Q: How does a binder grip a site that mixes charged helices with loops offering small side chains and exposed backbone? The target is human nucleoredoxin-like protein 2 (NXNL2), and the binder is a nanobody, numbered sequentially rather than by an antibody scheme.

Target: MVDILGERHLVTCKGATVEAEAALQNKVVALYFAAARCAPSRDFTPLLCDFYTALVAEARRPAPFEVVFVSADGSSQEMLDFMRELHGAWLALPFHDPYRHELRKRYNVTAIPKLVIVKQNGEVITNKGRKQIRERGLACFQDWVEAADIFQNFSV

Starting nanobody: QLQLVESGGGLVQPGGSLRLSCEASGFTFSDYAMGWYRQAPGKQRELVAFITSGGYTNYADSVKGRFTISRDNAKNTVYLQMNSLRPEDTAIYYCAAGEYTIEWDSGSYEVTYDYWGKGTPVTVSS

A: It has to match charges, fit nonpolar surfaces and satisfy the hydrogen-bonding groups it buries. All structures and outcomes here are computed predictions, plausible but untested by experiment.

Q: What's the binding verdict on the nanobody edits Tyr56→Ser + Thr101→Ser?

A: Favorable: stronger predicted binding, so this variant becomes the current lead. In the binder's CDR3 loop, Ser101 still rests against target Ala111 but trades contact with Ile112 for a hydrogen bond to Arg130. Position 56 makes no lasting contact either way, though its edit may still contribute.

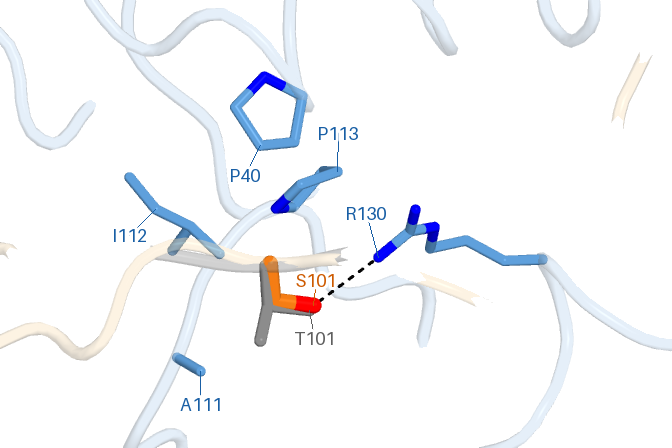
Thr101→Ser, with the old side chain gray, the new one orange, and target residues including Ala111, Ile112 and Arg130 blue. Each close-up shows one of several predicted models, with close polar atoms joined by dashes; the text counts only contacts that most of the models share.

Q: Is binding enhanced by Glu99→Asp + Ser101→Thr?

A: No, it is predicted to diminish. Asp99 keeps the salt bridges to target Arg130 and Arg134 but no longer lies against them, perhaps because it is one carbon shorter. Thr101 exchanges target Ala111 and the Arg130 hydrogen bond for contact with Ile112.

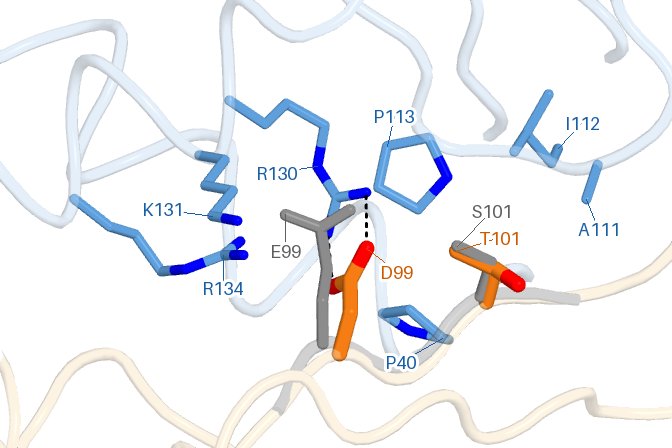
Glu99→Asp + Ser101→Thr beside target Ile112, Arg130 and Arg134.

Q: Is the effect of Ser101→Thr + Ser108→Lys on affinity positive, negative, or null?

A: Negative, as modelled. Thr101 gains target Ile112 but gives up the hydrogen bond to Arg130, while neither residue at 108 steadily engages the target. The lost bond may matter, as may adding positive charge to a binder facing a largely basic site.

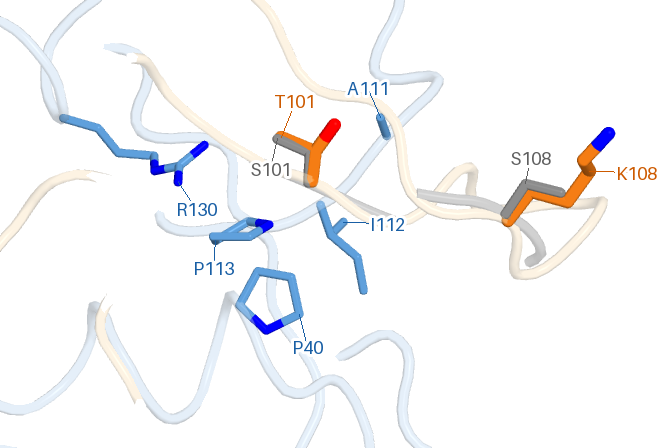
Ser101→Thr + Ser108→Lys, with target Ala111, Ile112 and Arg130.

Q: Could Thr52→Tyr weaken the interaction?

A: Unlikely; predicted binding stays similar, and the edit is not kept. Thr52 in CDR2 only grazes target Asp43, whereas the larger tyrosine leans on Ala39. Elsewhere, binder Asp31 gains contacts while Phe27, Tyr100 and Trp104 lose some, so the changes may cancel.

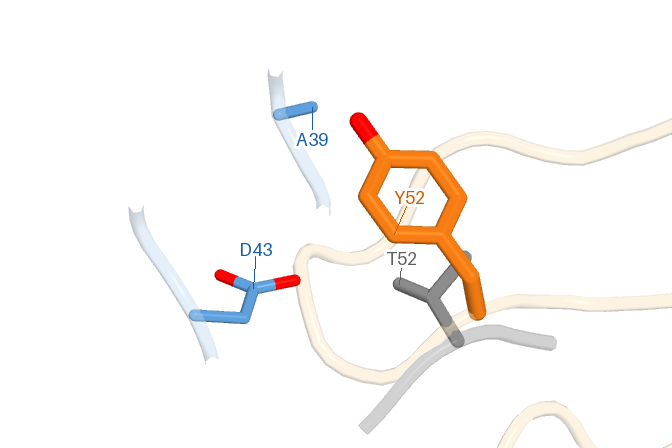
Thr52→Tyr near target Ala39 and Asp43.

Q: What's the verdict on Phe50→Tyr + Ser101→Thr?

A: Unfavorable: much weaker predicted binding. In the current lead, Phe50 has no stable target contact and Ser101 bonds to target Arg130. The variant cannot be placed reliably on the target, so there are no new contacts to explain the drop.

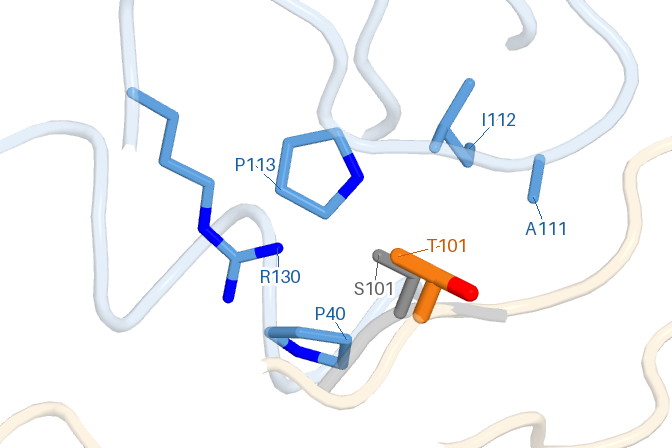
Ser101→Thr, with target Ala111, Ile112 and Arg130.

Q: Does Ser101→Thr + Asp105→Pro enhance binding?

A: Yes, the model has it enhanced, and this becomes the current lead. Thr101 swaps target Ala111 and Arg130 for Ile112, and Pro105 merely brushes target Arg104, with which aspartate formed a salt bridge. Meanwhile binder Asp31 gains salt bridges to target Arg130 and Arg134 and contact with Phe44. Proline restricts the backbone and may hold CDR3 in a useful shape. That inference fits Thr101 losing with its earlier partners, though neither edit is isolated.

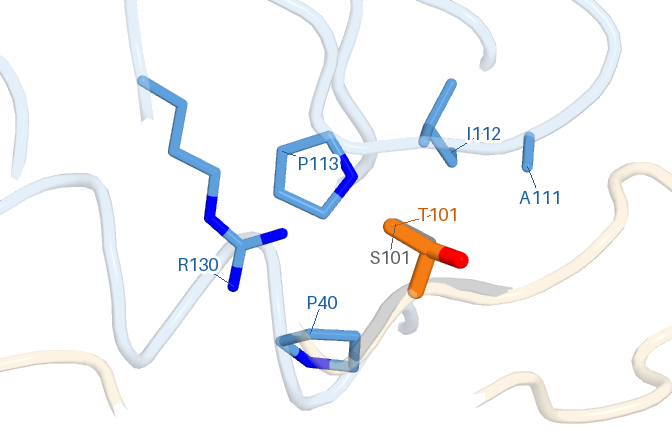
Ser101→Thr among target Ala111, Ile112, Pro113 and Arg130.

Q: Is the effect of Ser53→Thr + Pro105→Asp positive, negative, or null?

A: Strongly negative for computed affinity. Thr53 hydrogen-bonds to target Asp43, which serine hardly reaches, and Asp105 recovers the salt bridge to target Arg104. However, binder Asp31 loses its arginine bridges and its contact with target Phe44, which may outweigh the local gains.

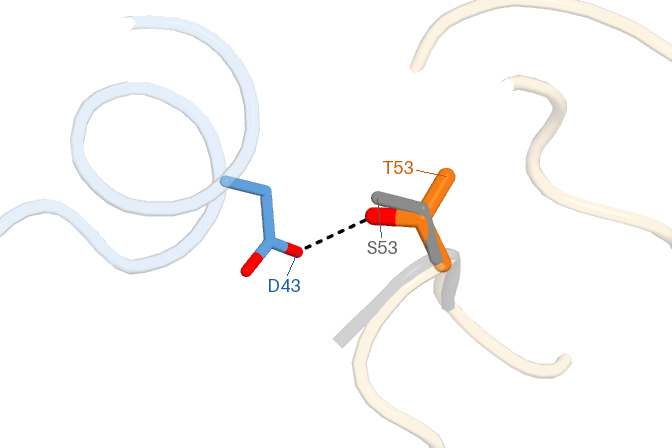
Ser53→Thr beside target Asp43.

Q: Could Ser56→Arg + Pro105→Asp weaken the interaction?

A: Yes, it is expected to, though only slightly. Unlike serine, Arg56 reaches target Ala39 and pairs with Asp43, while Asp105 again pairs with target Arg104. These added salt bridges do not explain a decline; losing proline's stiffness might.

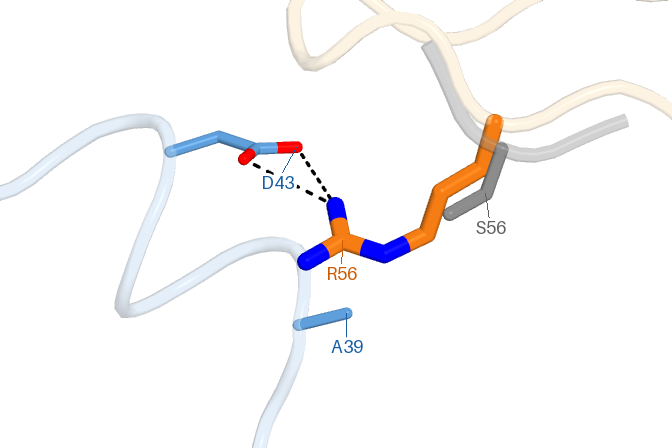
Ser56→Arg near target Ala39 and Asp43.

Q: What's the binding verdict on Trp104→Leu + Pro105→Asp?

A: Unfavorable: far weaker binding is predicted. Trp104 nestles among target Ala35, Ala72, Arg104 and Ile112 and hydrogen-bonds to the Ala72 backbone. Leucine keeps the backbone bond to target Thr110 but lies against only Thr110 and Ile112, and Asp105 finds no steady partner. Leucine probably cannot replace the broad indole ring and its NH donor, although the proline is lost too.

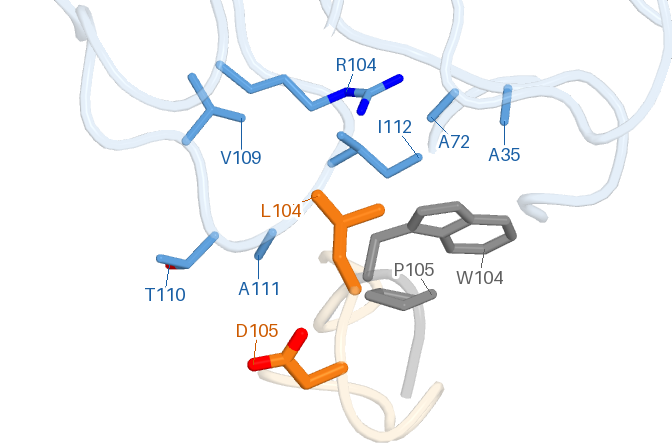
Trp104→Leu + Pro105→Asp among target Ala35, Ala72, Arg104, Thr110 and Ile112.

Q: Is binding enhanced by Pro105→Asp + Ser106→Thr?

A: No, modelled binding is diminished. Asp105 restores the bridge to target Arg104, position 106 stays disengaged, and binder Trp104 trades target Ala35 for Val109. The contacts give no clear cause, but the result again fits a benefit from proline.

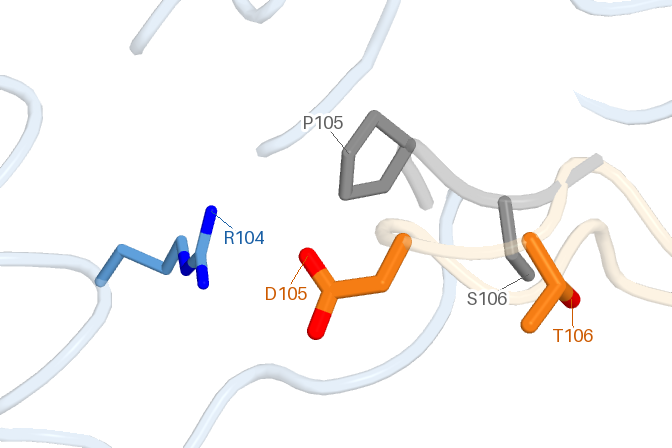
Pro105→Asp + Ser106→Thr near target Arg104.

Q: Is the effect of Glu103→Thr + Pro105→Asp + Glu110→Tyr positive, negative, or null?

A: Negative, with a large predicted loss of affinity. Position 103 skims target Thr110 and Ala111 before and after, Asp105 bridges to target Arg104, and binder Tyr110 settles against target Ala111, which glutamate only grazes. Binder Thr101 loses target Ile112, but that hardly accounts for so large a fall.

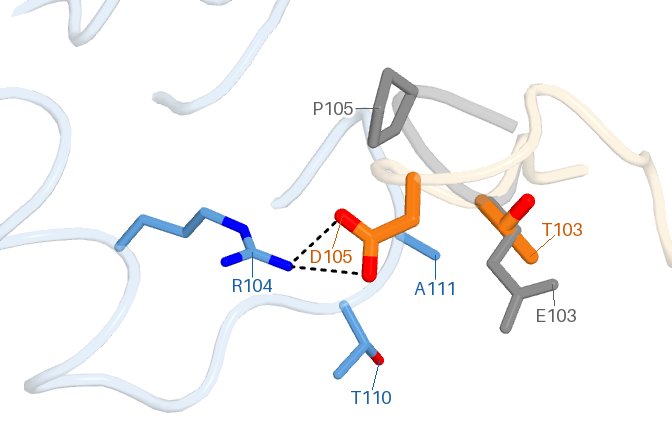
Glu103→Thr + Pro105→Asp beside target Arg104, Thr110 and Ala111.

Q: Could Phe27→Tyr + Ile102→Met weaken the interaction?

A: Unlikely; it is predicted to strengthen it, and this variant becomes the current lead. Tyr27 in CDR1 rests against target Glu135, where phenylalanine has no lasting contact in the preceding lead. Met102 preserves isoleucine's contacts with target Cys38 and Pro40 and its backbone bond to Ile112. Binder Tyr100 also regains its hold on target Asp43. Flexible methionine may fit this nonpolar patch better, but either edit could be responsible.

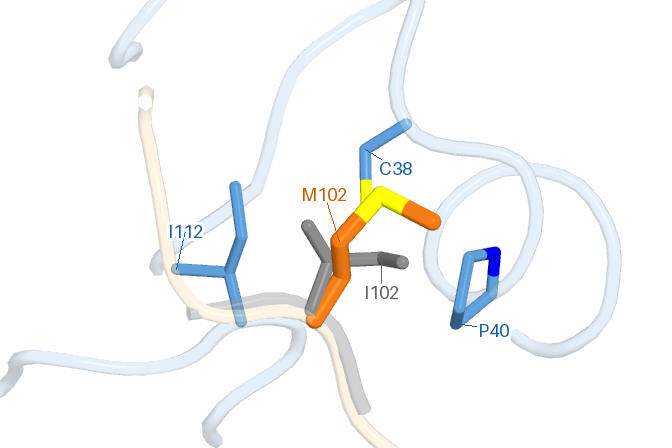
Ile102→Met beside target Cys38, Pro40 and Ile112.

Q: What's the verdict on Glu103→Val + Tyr115→Val?

A: Unfavorable: much weaker computed binding. Tyr115 lies against target Glu135 and hydrogen-bonds to it; short, nonpolar valine does neither. Binder Tyr32 also loses its bond to Glu135, while position 103 remains peripheral. Disrupting the tyrosines around this carboxylate is a plausible cause, though Val103 may share the blame.

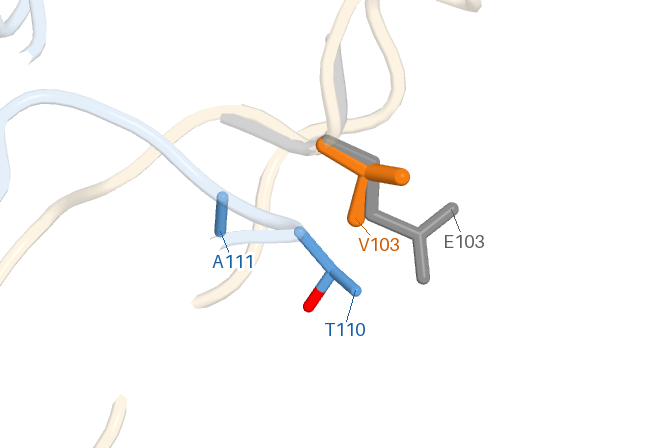
Glu103→Val near target Thr110 and Ala111.

Q: Does Glu99→Met + Glu103→Val + Glu110→Tyr enhance binding?

A: No, it is predicted to diminish sharply. Met99 lies along target Arg130, Lys131 and Arg134 but cannot form glutamate's salt bridges, and binder Asp31 loses its bridge to Arg130. Val103 stays marginal, and binder Tyr110 meets target Ala111. Removing three acidic side chains probably suits this basic surface poorly.

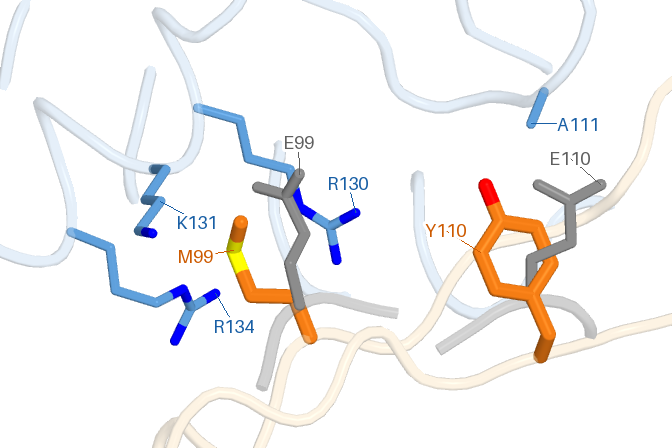
Glu99→Met + Glu110→Tyr, with target Ala111, Arg130, Lys131 and Arg134.

Q: Is the effect of Ser30→Arg + Ser56→Arg + Glu103→Val positive, negative, or null?

A: Negative for expected affinity. Where Ser30 only brushes target Arg134, Arg30 reaches Leu47 and pairs with Asp50. Arg56 adds a bond to the backbone of target Ala39 and a bridge to Asp43, and Val103 remains peripheral. Yet binder Glu99 loses its bridge to target Arg130, and binder Tyr100 its bond to Asp43, so the new pairs may come at the expense of established ones.

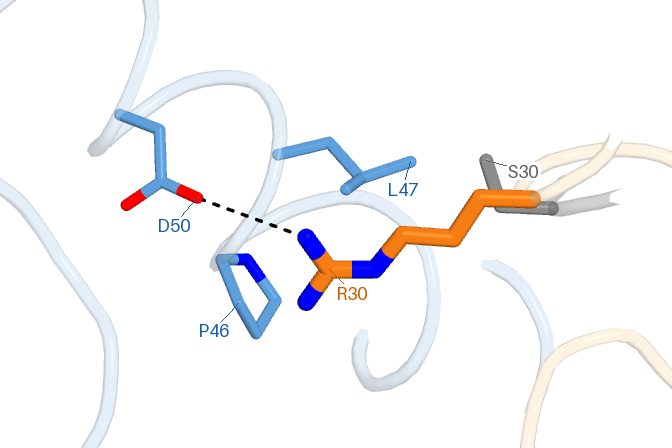
Ser30→Arg near target Pro46, Leu47 and Asp50.

Q: Which design comes out best overall?

A: The one carrying Phe27→Tyr + Tyr56→Ser + Ile102→Met + Asp105→Pro, with position 101 back at threonine. It is predicted to bind far better than the start, with a confidently modelled interface.

Its sequence: QLQLVESGGGLVQPGGSLRLSCEASGYTFSDYAMGWYRQAPGKQRELVAFITSGGSTNYADSVKGRFTISRDNAKNTVYLQMNSLRPEDTAIYYCAAGEYTMEWPSGSYEVTYDYWGKGTPVTVSS

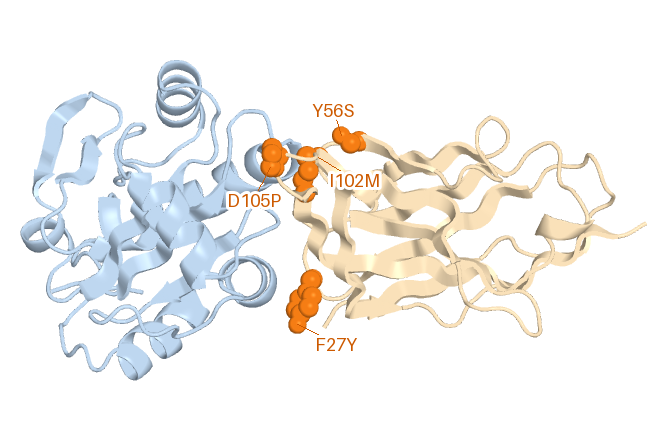
The final complex, with the target pale blue, the binder pale orange and side chains that differ from the start as orange spheres.

Q: What does this target want from a binder?

A: The predictions favor acidic side chains, binder Asp31 and Glu99, facing target Arg130 and Arg134, and tyrosines at 27, 32 and 115 around target Glu135. In CDR3, they favor Tyr100 against target Pro40 and Asp43, a nonpolar residue such as Met102 over Cys38 and Pro40, and a broad Trp104 followed by proline. Backbone hydrogen bonds from binder positions 102 and 104 fasten this loop to target Ile112 and Thr110.

They disfavor variants that shorten or neutralize Glu99, shrink Trp104 or Tyr115, return Pro105 to aspartate, or replace Glu103, though all of that evidence comes from combined edits. Extra arginines aimed at the target's acidic residues bring no predicted net gain in these combinations, so a new salt bridge is best judged by what happens to the rest of the interface.